# Fitting a nanobody to a helical patch on a plasmid stabilization protein

How does a binder grip a surface that is part grease and part charge? This site, on a plasmid stabilization protein from Planctomycetota, is mostly helical. It mixes tryptophans and small nonpolar residues, which favor shelter from water, with acids and arginines, which are costly to bury without a polar partner.

The target sequence: MTYTVVWKPAAEDELARMWTDAADRAAVTAAANDIDRLLGSSPHDQGESRSGAVRVMFLHPLGVFFHTEDEDRIVSVLRVWRVT

The starting nanobody, 113 residues long: QVQLQESGGGLVQAGGSLRLSCAASGNTHSIGAMGWYRQAPGKEREFVAAIFSDGSTKYADSVKGRFTISRDNAKNTVYLQMNSLKPEDTAVYYCASGFRGYWGQGTQVTVSS

Here is the predicted structure of the unmutated complex.
């Protein structure tokens, strides 16, 4: 069963700013797409619990916070940042 | 899938103006930030301007005060108004949602002296 992955506007803007300045743009794009795909298929297999239903996941060079709403089959990406 | 199509390029004399458009189609509700990039012959693609979902903008220093990025969310279209064009602005201009891997095919801008 699949989930709909929604990137919140703040996360979208942070990813876009990061990408604009990146020397490794292809890697940033690939990681974002892989995160989106993994969260869409198996969000509970990704990352670690942080607080309540919020989880953290790393996929070099990115980290994300996400929240899963199982009743609606929605995964929300709340924040994204670059992992050094 | 999102498709991006640039238009509005052409040949213009130095000091002239052009307005580029980038129409987005397909699954556009996932589009946030959009930007313009350019590539001159023998050079790497460089950032020109971006507009973010909160309406803020960013410009390369070389175009500040001459170029203005804007968007019409109802039309899923981003614009680049280019004023006071210089020969060094000659390039292929690309519209991008590049963090998702979506690029337009580019539109040529040629500024003659």
């Amino acid at each position: 069963m699949t989930y709909t992955v929604v990137w919140k506007p703040a996360a979208e803007d942070e990813l876009a700013r990061m990408w604009t300045d990146a020397a490794d743009r292809a890697a940033v794009t690939a990681a974002a797409n892989d995160i989106d795909r993994l969260l869409g298929s198996s969000p509970h297999d990704q990352g670690e619990s942080r607080s309540g239903a919020v989880r953290v996941m790393f996929l070099h060079p990115l980290g994300v916070f996400f929240h899963t709403e199982d009743e609606d089959r929605i995964v929300s990406v709340l924040r994204v940042w670059r992992v050094t | 899938q999102v498709q991006l199509q640039e238009s509005g390029g052409g040949l213009v004399q130095a000091g002239g103006s052009l307005r580029l458009s980038c129409a987005a189609s397909g699954n556009t509700h996932s589009i946030g930030a959009m930007g313009w990039y350019r590539q001159a012959p023998g050079k790497e693609r460089e950032f020109v301007a971006a507009i973010f979902s909160d309406g803020s903008t960013k410009y390369a220093d070389s175009v500040k005060g001459r170029f203005t990025i804007s968007r019409d969310n109802a039309k899923n279209t981003v614009y680049l108004q280019m004023n006071s064009l210089k020969p060094e602005d000659t390039a292929v201009y690309y519209c991008a949602s590049g963090f998702r891997g979506y690029w337009g095919q580019g539109t040529q801008v040629t500024v003659s002296s």

Each mutant makes one substitution in the running best. All structures and effects on binding are computed, not measured. Numbering runs sequentially along each chain and follows no antibody scheme.

## 1. F99H

Binder Phe99 lies in CDR3. The starting design has no reliable pose, so its contacts are unknown. Is this binder improved by F99H?

Prediction: It appears so, by a wide margin, and F99H becomes the running best.

His99 lies against target Leu15, Ala16 and Trp19 and hydrogen-bonds to Glu12, with a backbone hydrogen bond to Thr29. A ring that can both pack and hydrogen-bond plausibly suits this half-polar pocket.

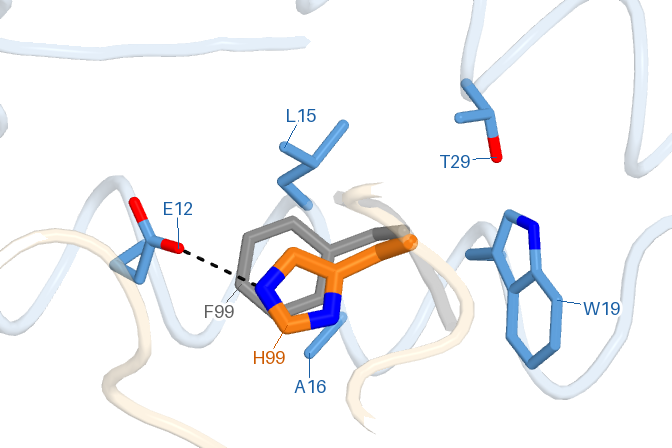
F99H with target Glu12, Leu15, Ala16, Trp19 and Thr29; close-ups show the old side chain in gray, the new in orange and the target in blue. Each close-up shows one of several predicted models, with close polar atoms joined by dashes; the text goes by what most predictions agree on, which may be fewer bonds.

## 2. G98L

Next door in CDR3, binder Gly98 makes backbone hydrogen bonds to target Trp19 and Thr29. Is the G98L variant worth pursuing for binding?

Prediction: No, it binds far worse.

The model no longer settles on a pose. A backbone this close to the target may leave little room for leucine.

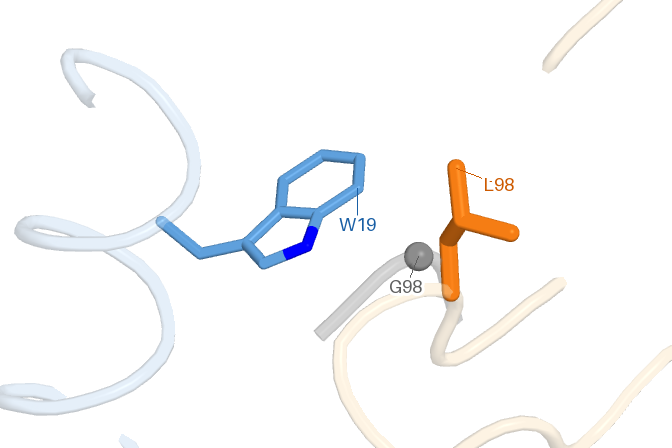
G98L beside target Trp19.

## 3. F52L

Binder Phe52, in CDR2, rests on target Asp13, Ala16 and Arg17. What happens to binding in the F52L variant?

Prediction: It likely drops sharply.

No dependable pose remains. Leucine is still hydrophobic, so the broad, flat shape of the ring is probably what is missed.

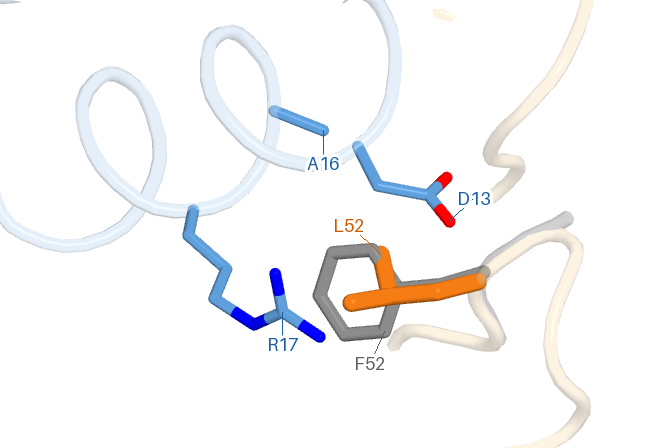
F52L with target Asp13, Ala16 and Arg17.

## 4. G101A

Binder Gly101, in CDR3, only grazes target Thr29. Is binding to the target worse or better with G101A?

Prediction: Worse.

Ala101 makes no lasting contact, and the pose shifts. Binder Ala33 gains contacts with target Asp13, and binder Phe47 with Trp19, but backbone hydrogen bonds from binder Asp54 to Asp13 and Gly98 to Trp19 disappear. The loop may depend on glycine's conformational freedom.

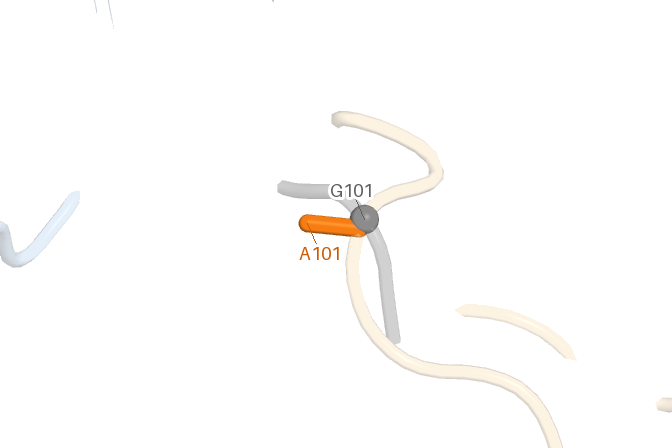
G101A, with the old binder laid onto the new pose and no target residue near enough to draw.

## 5. F52E

This substitution puts an acid in place of the binder ring covering target Asp13, Ala16 and Arg17. Does F52E weaken binding?

Prediction: Yes, severely.

The binder finds no convincing placement. Glutamate could in principle pair with Arg17, but it gives up the ring and would bring negative charge near Asp13.

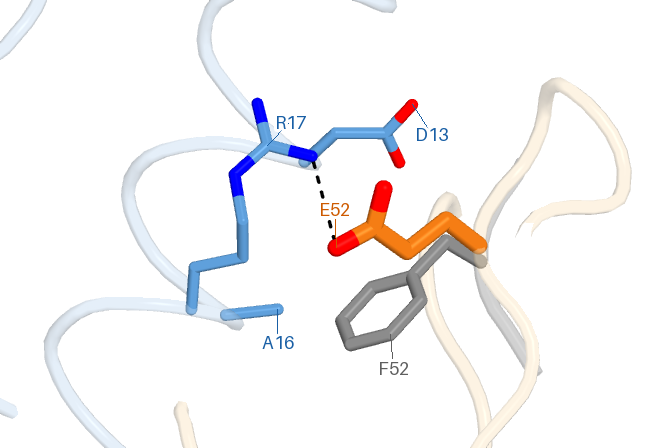
F52E with target Asp13, Ala16 and Arg17.

## 6. G98Q

Glutamine adds a flexible, polar side chain at binder Gly98, whose backbone bonds to target Trp19 and Thr29. Is this binder improved by G98Q?

Prediction: It appears not; binding worsens greatly.

Gln98 leans on Trp19, but the backbone bonds are gone. Binder Trp103 loses Trp19 and binder Asp54 its bond to Asp13, although binder Ser30 gains a hydrogen bond to the backbone of target Trp7. The added bulk seems to unseat the loop.

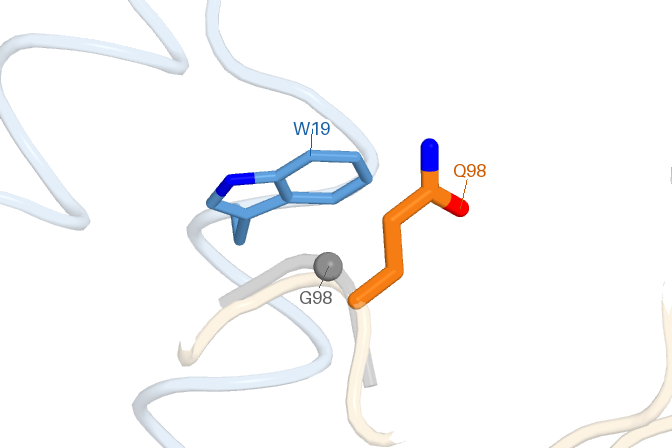
G98Q beside target Trp19.

## 7. F52D

Aspartate offers a shorter acid where binder Phe52 meets target Asp13, Ala16 and Arg17. Is the F52D variant worth pursuing for binding?

Prediction: No, it binds much more weakly.

The pose becomes uncertain. Shortening the acid presumably fixes neither the missing ring nor the charge mismatch.

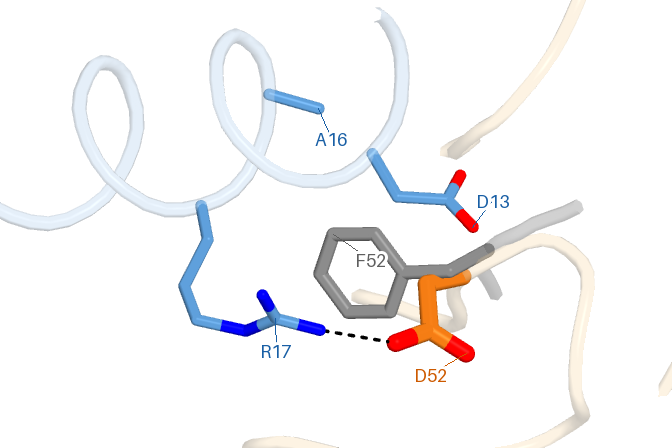
F52D with target Asp13, Ala16 and Arg17.

## 8. A33P

Binder Ala33, in CDR1, lightly brushes target Asp13 and Ala16. What happens to binding in the A33P variant?

Prediction: It likely rises a great deal. A33P joins F99H in the running best.

Pro33 nestles against target Glu12 and Ala16. Its compact ring probably fills space that alanine leaves open, and may also stiffen the binder's backbone.

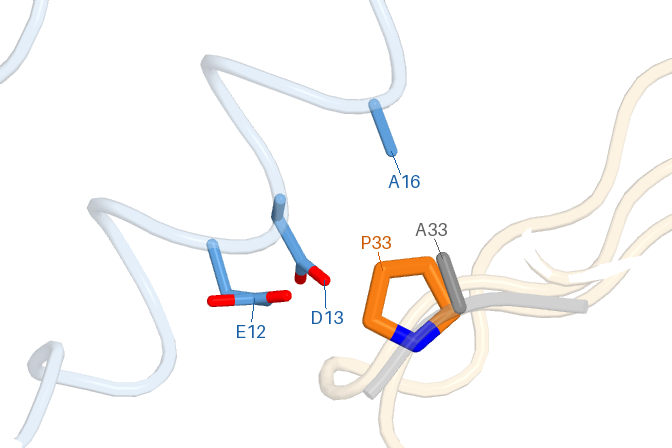
A33P with target Glu12, Asp13 and Ala16.

## 9. H99F

With Pro33 in place, this mutant restores the binder's original Phe99. His99 hydrogen-bonds to target Glu12 and Thr29 and contacts Leu15, Ala16 and Trp19. Is binding worse or better with H99F?

Prediction: Worse.

Phe99 keeps the packing and the backbone bond to Thr29, and binder Arg100 gains a backbone bond to target Asn33. But phenylalanine can only press against Glu12, which suggests that histidine's edge lies in its hydrogen bond.

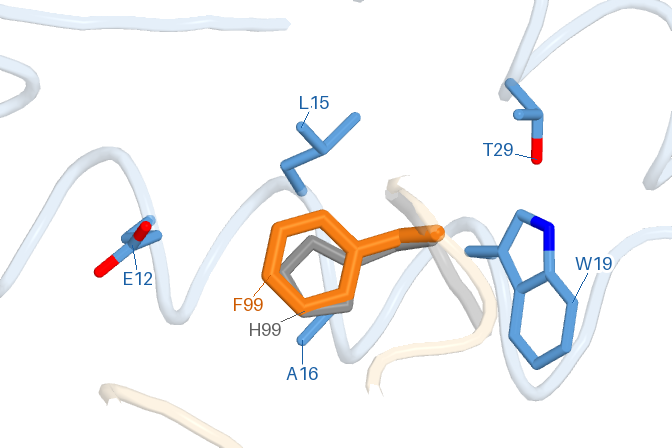
H99F with target Glu12, Leu15, Ala16, Trp19 and Thr29.

## 10. F52E with Pro33

Binder Phe52 still covers target Asp13, Ala16 and Arg17, now in the design carrying Pro33. Does F52E weaken binding here?

Prediction: Yes, again by a lot.

This time a pose survives, with Glu52 close to the like-charged Asp13. Binder Asp54 loses its backbone bond to Asp13 and its salt bridge to Arg17, and binder Phe47 leaves target Thr20. Repulsion probably compounds the loss of the ring.

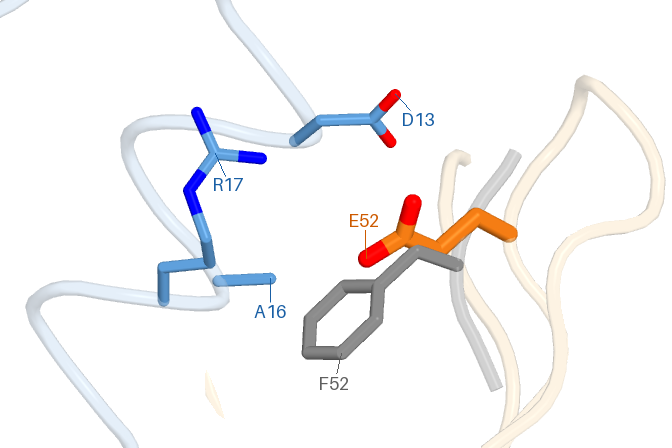
F52E with target Asp13, Ala16 and Arg17.

## 11. F52V

Valine is a small, branched, nonpolar replacement for the binder ring on target Asp13, Ala16 and Arg17. Is this binder improved by F52V?

Prediction: It appears not; binding falls steeply.

Val52 reaches only Asp13, and binder Ser56 loses its hydrogen bond to Arg17. Valine looks too small to span this stretch of helix.

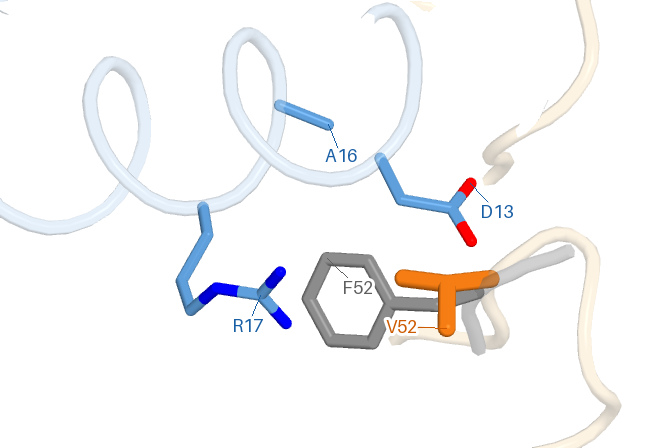
F52V with target Asp13, Ala16 and Arg17.

## 12. R100K

Binder Arg100, in CDR3, lies against target Trp7 and forms salt bridges with Glu12 and Asp36. Is the R100K variant worth pursuing for binding?

Prediction: Not for binding; it is about the same, so Arg100 stays.

Lys100 keeps the Glu12 salt bridge and adds a backbone bond to target Asn33, while letting go of Trp7 and Asp36. Positive charge near Glu12 may matter more than which side chain supplies it.

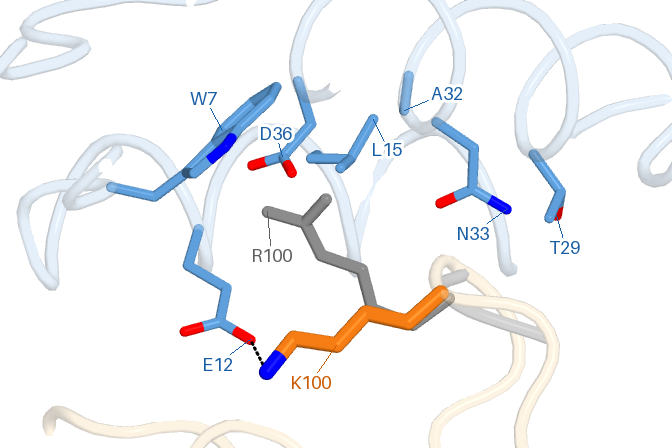
R100K amid target Trp7, Glu12, Asn33 and Asp36.

## 13. G98S

Serine is a modest addition at binder Gly98, the backbone partner of target Trp19 and Thr29. What happens to binding in the G98S variant?

Prediction: It likely goes down.

Ser98 touches Trp19 but lacks glycine's backbone bonds, and binder Phe47 loses target Thr20. The penalty is milder than with leucine or glutamine, as would fit a cramped position.

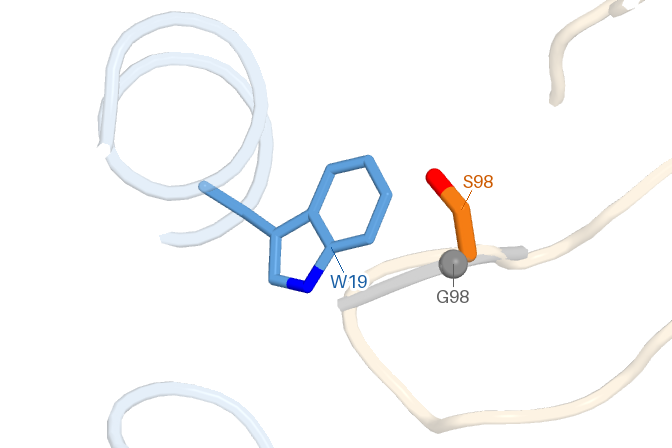
G98S beside target Trp19.

## 14. F52N

Asparagine brings a neutral amide to where binder Phe52 meets target Asp13, Ala16 and Arg17. Is binding worse or better with F52N?

Prediction: Far worse.

No trustworthy pose emerges. Since asparagine is uncharged, repulsion cannot be the whole story at this position; the common thread is the missing aromatic ring.

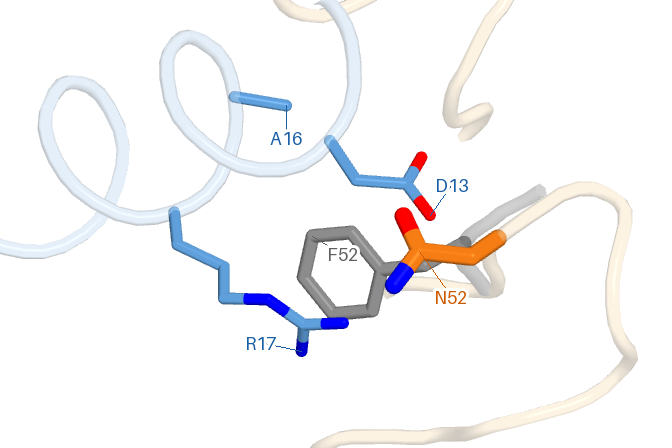
F52N laid onto the earlier design's pose, with target Asp13, Ala16 and Arg17.

## 15. H99L

Binder His99 sits on target Leu15, Ala16 and Trp19, with hydrogen bonds to Glu12 and Thr29. Does H99L weaken binding?

Prediction: Yes, drastically.

The model cannot place this mutant with confidence. Phenylalanine costs less in the same background, suggesting that the pocket values a flat ring as well as a partner for Glu12. Leucine offers neither.

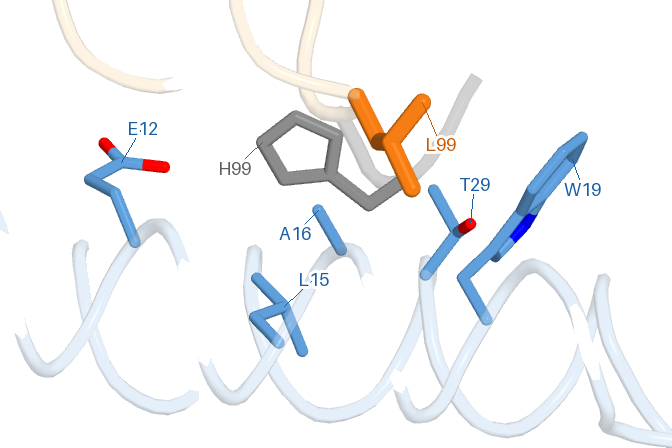
H99L with target Glu12, Leu15, Ala16, Trp19 and Thr29.

## 16. S53I

Binder Ser53, in CDR2, hydrogen-bonds to target Asp13 through both side chain and backbone. Is this binder improved by S53I?

Prediction: It appears so. S53I joins F99H and A33P in the running best.

Ile53 keeps the backbone bond and spreads over target Pro9, Glu12 and Asp13. Covering the proline and the carbon stems of the acids probably repays the loss of the hydroxyl's hydrogen bond, which water could also supply.

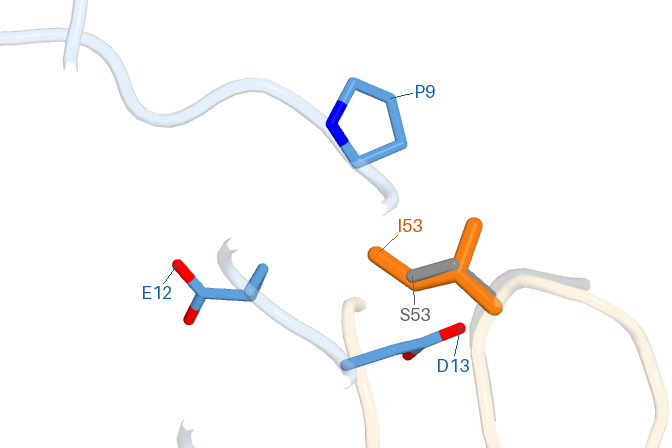
S53I with target Pro9, Glu12 and Asp13.

## 17. R100L

Leucine removes the charge from binder Arg100, which pairs with target Glu12 and Asp36 and rests on Trp7. Is the R100L variant worth pursuing for binding?

Prediction: No, it binds far worse.

Leu100 turns to target Trp19 instead. Binder Gly98 loses its backbone bonds, and His99 exchanges target Ala16 for Trp7; a new hydrogen bond from binder Lys58 to target Thr20 does not compensate. Given that lysine is tolerated, positive charge likely anchors this loop.

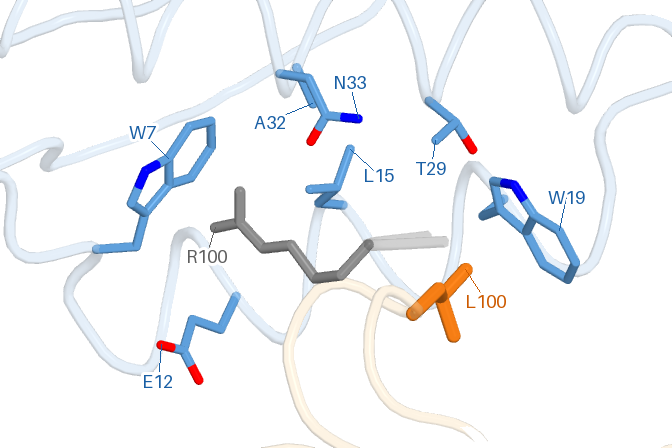
R100L amid target Trp7, Glu12, Trp19 and Asn33.

## 18. G98K

Lysine puts a long, charged side chain on binder Gly98, whose backbone holds target Trp19 and Thr29. What happens to binding in the G98K variant?

Prediction: It likely falls a long way.

Lys98 retains the backbone bonds and even packs against Trp19, so the contacts do not explain the drop. Backbone strain or partly buried charge could contribute.

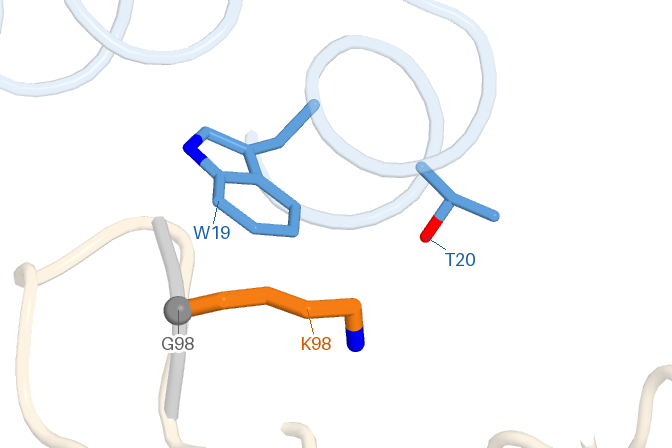
G98K beside target Trp19 and Thr20.

## 19. S56M

Binder Ser56, in CDR2, hydrogen-bonds to target Arg17. Is binding worse or better with S56M?

Prediction: Neither; it is essentially unchanged, and Ser56 stays.

Met56 only skims Arg17. The hydrogen bond seems dispensable, perhaps because binder Asp54 also engages that arginine.

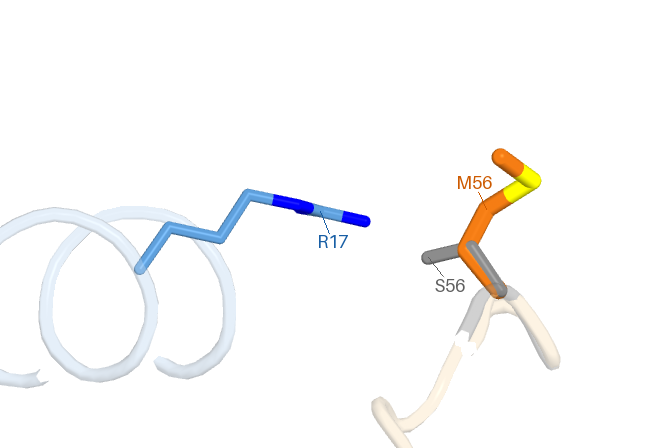
S56M beside target Arg17.

## The best design

The overall best carries A33P, S53I and F99H. It has a confidently modelled interface and is predicted to bind far better than the start.

Its sequence: QVQLQESGGGLVQAGGSLRLSCAASGNTHSIGPMGWYRQAPGKEREFVAAIFIDGSTKYADSVKGRFTISRDNAKNTVYLQMNSLKPEDTAVYYCASGHRGYWGQGTQVTVSS

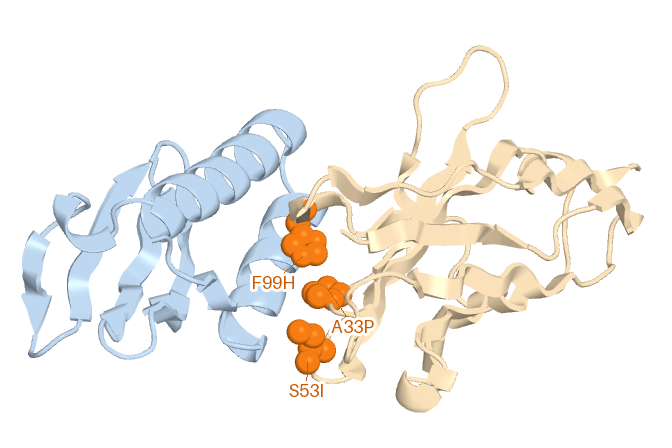
The final complex, with the target in pale blue, the binder in pale orange and side chains that differ from the start as orange spheres.

## What this target wants

In CDR3, the predictions favor glycine at binder position 98, lying close to target Trp19 and Thr29, and histidine at 99, packing in the Leu15, Ala16 and Trp19 pocket while bonding to Glu12. They favor arginine or lysine at 100, facing Glu12, and glycine over alanine at 101.

Along the target helix from Pro9 to Arg17, they favor well-fitted nonpolar cover: the binder's Pro33, aromatic Phe52 and Ile53. Position 56 accepts serine or methionine. Other modelled contacts are untested by substitution: binder Tyr37 and Trp103 on target Trp19, binder Phe47 on Thr20, and salt bridges from binder Asp54 to Arg17 and Lys58 to Asp21.

The changes to avoid, on these predictions, are adding a side chain at binder position 98, trading the ring at 52 for an aliphatic, amide or acidic group, putting a purely nonpolar residue at 99, and removing the positive charge at 100.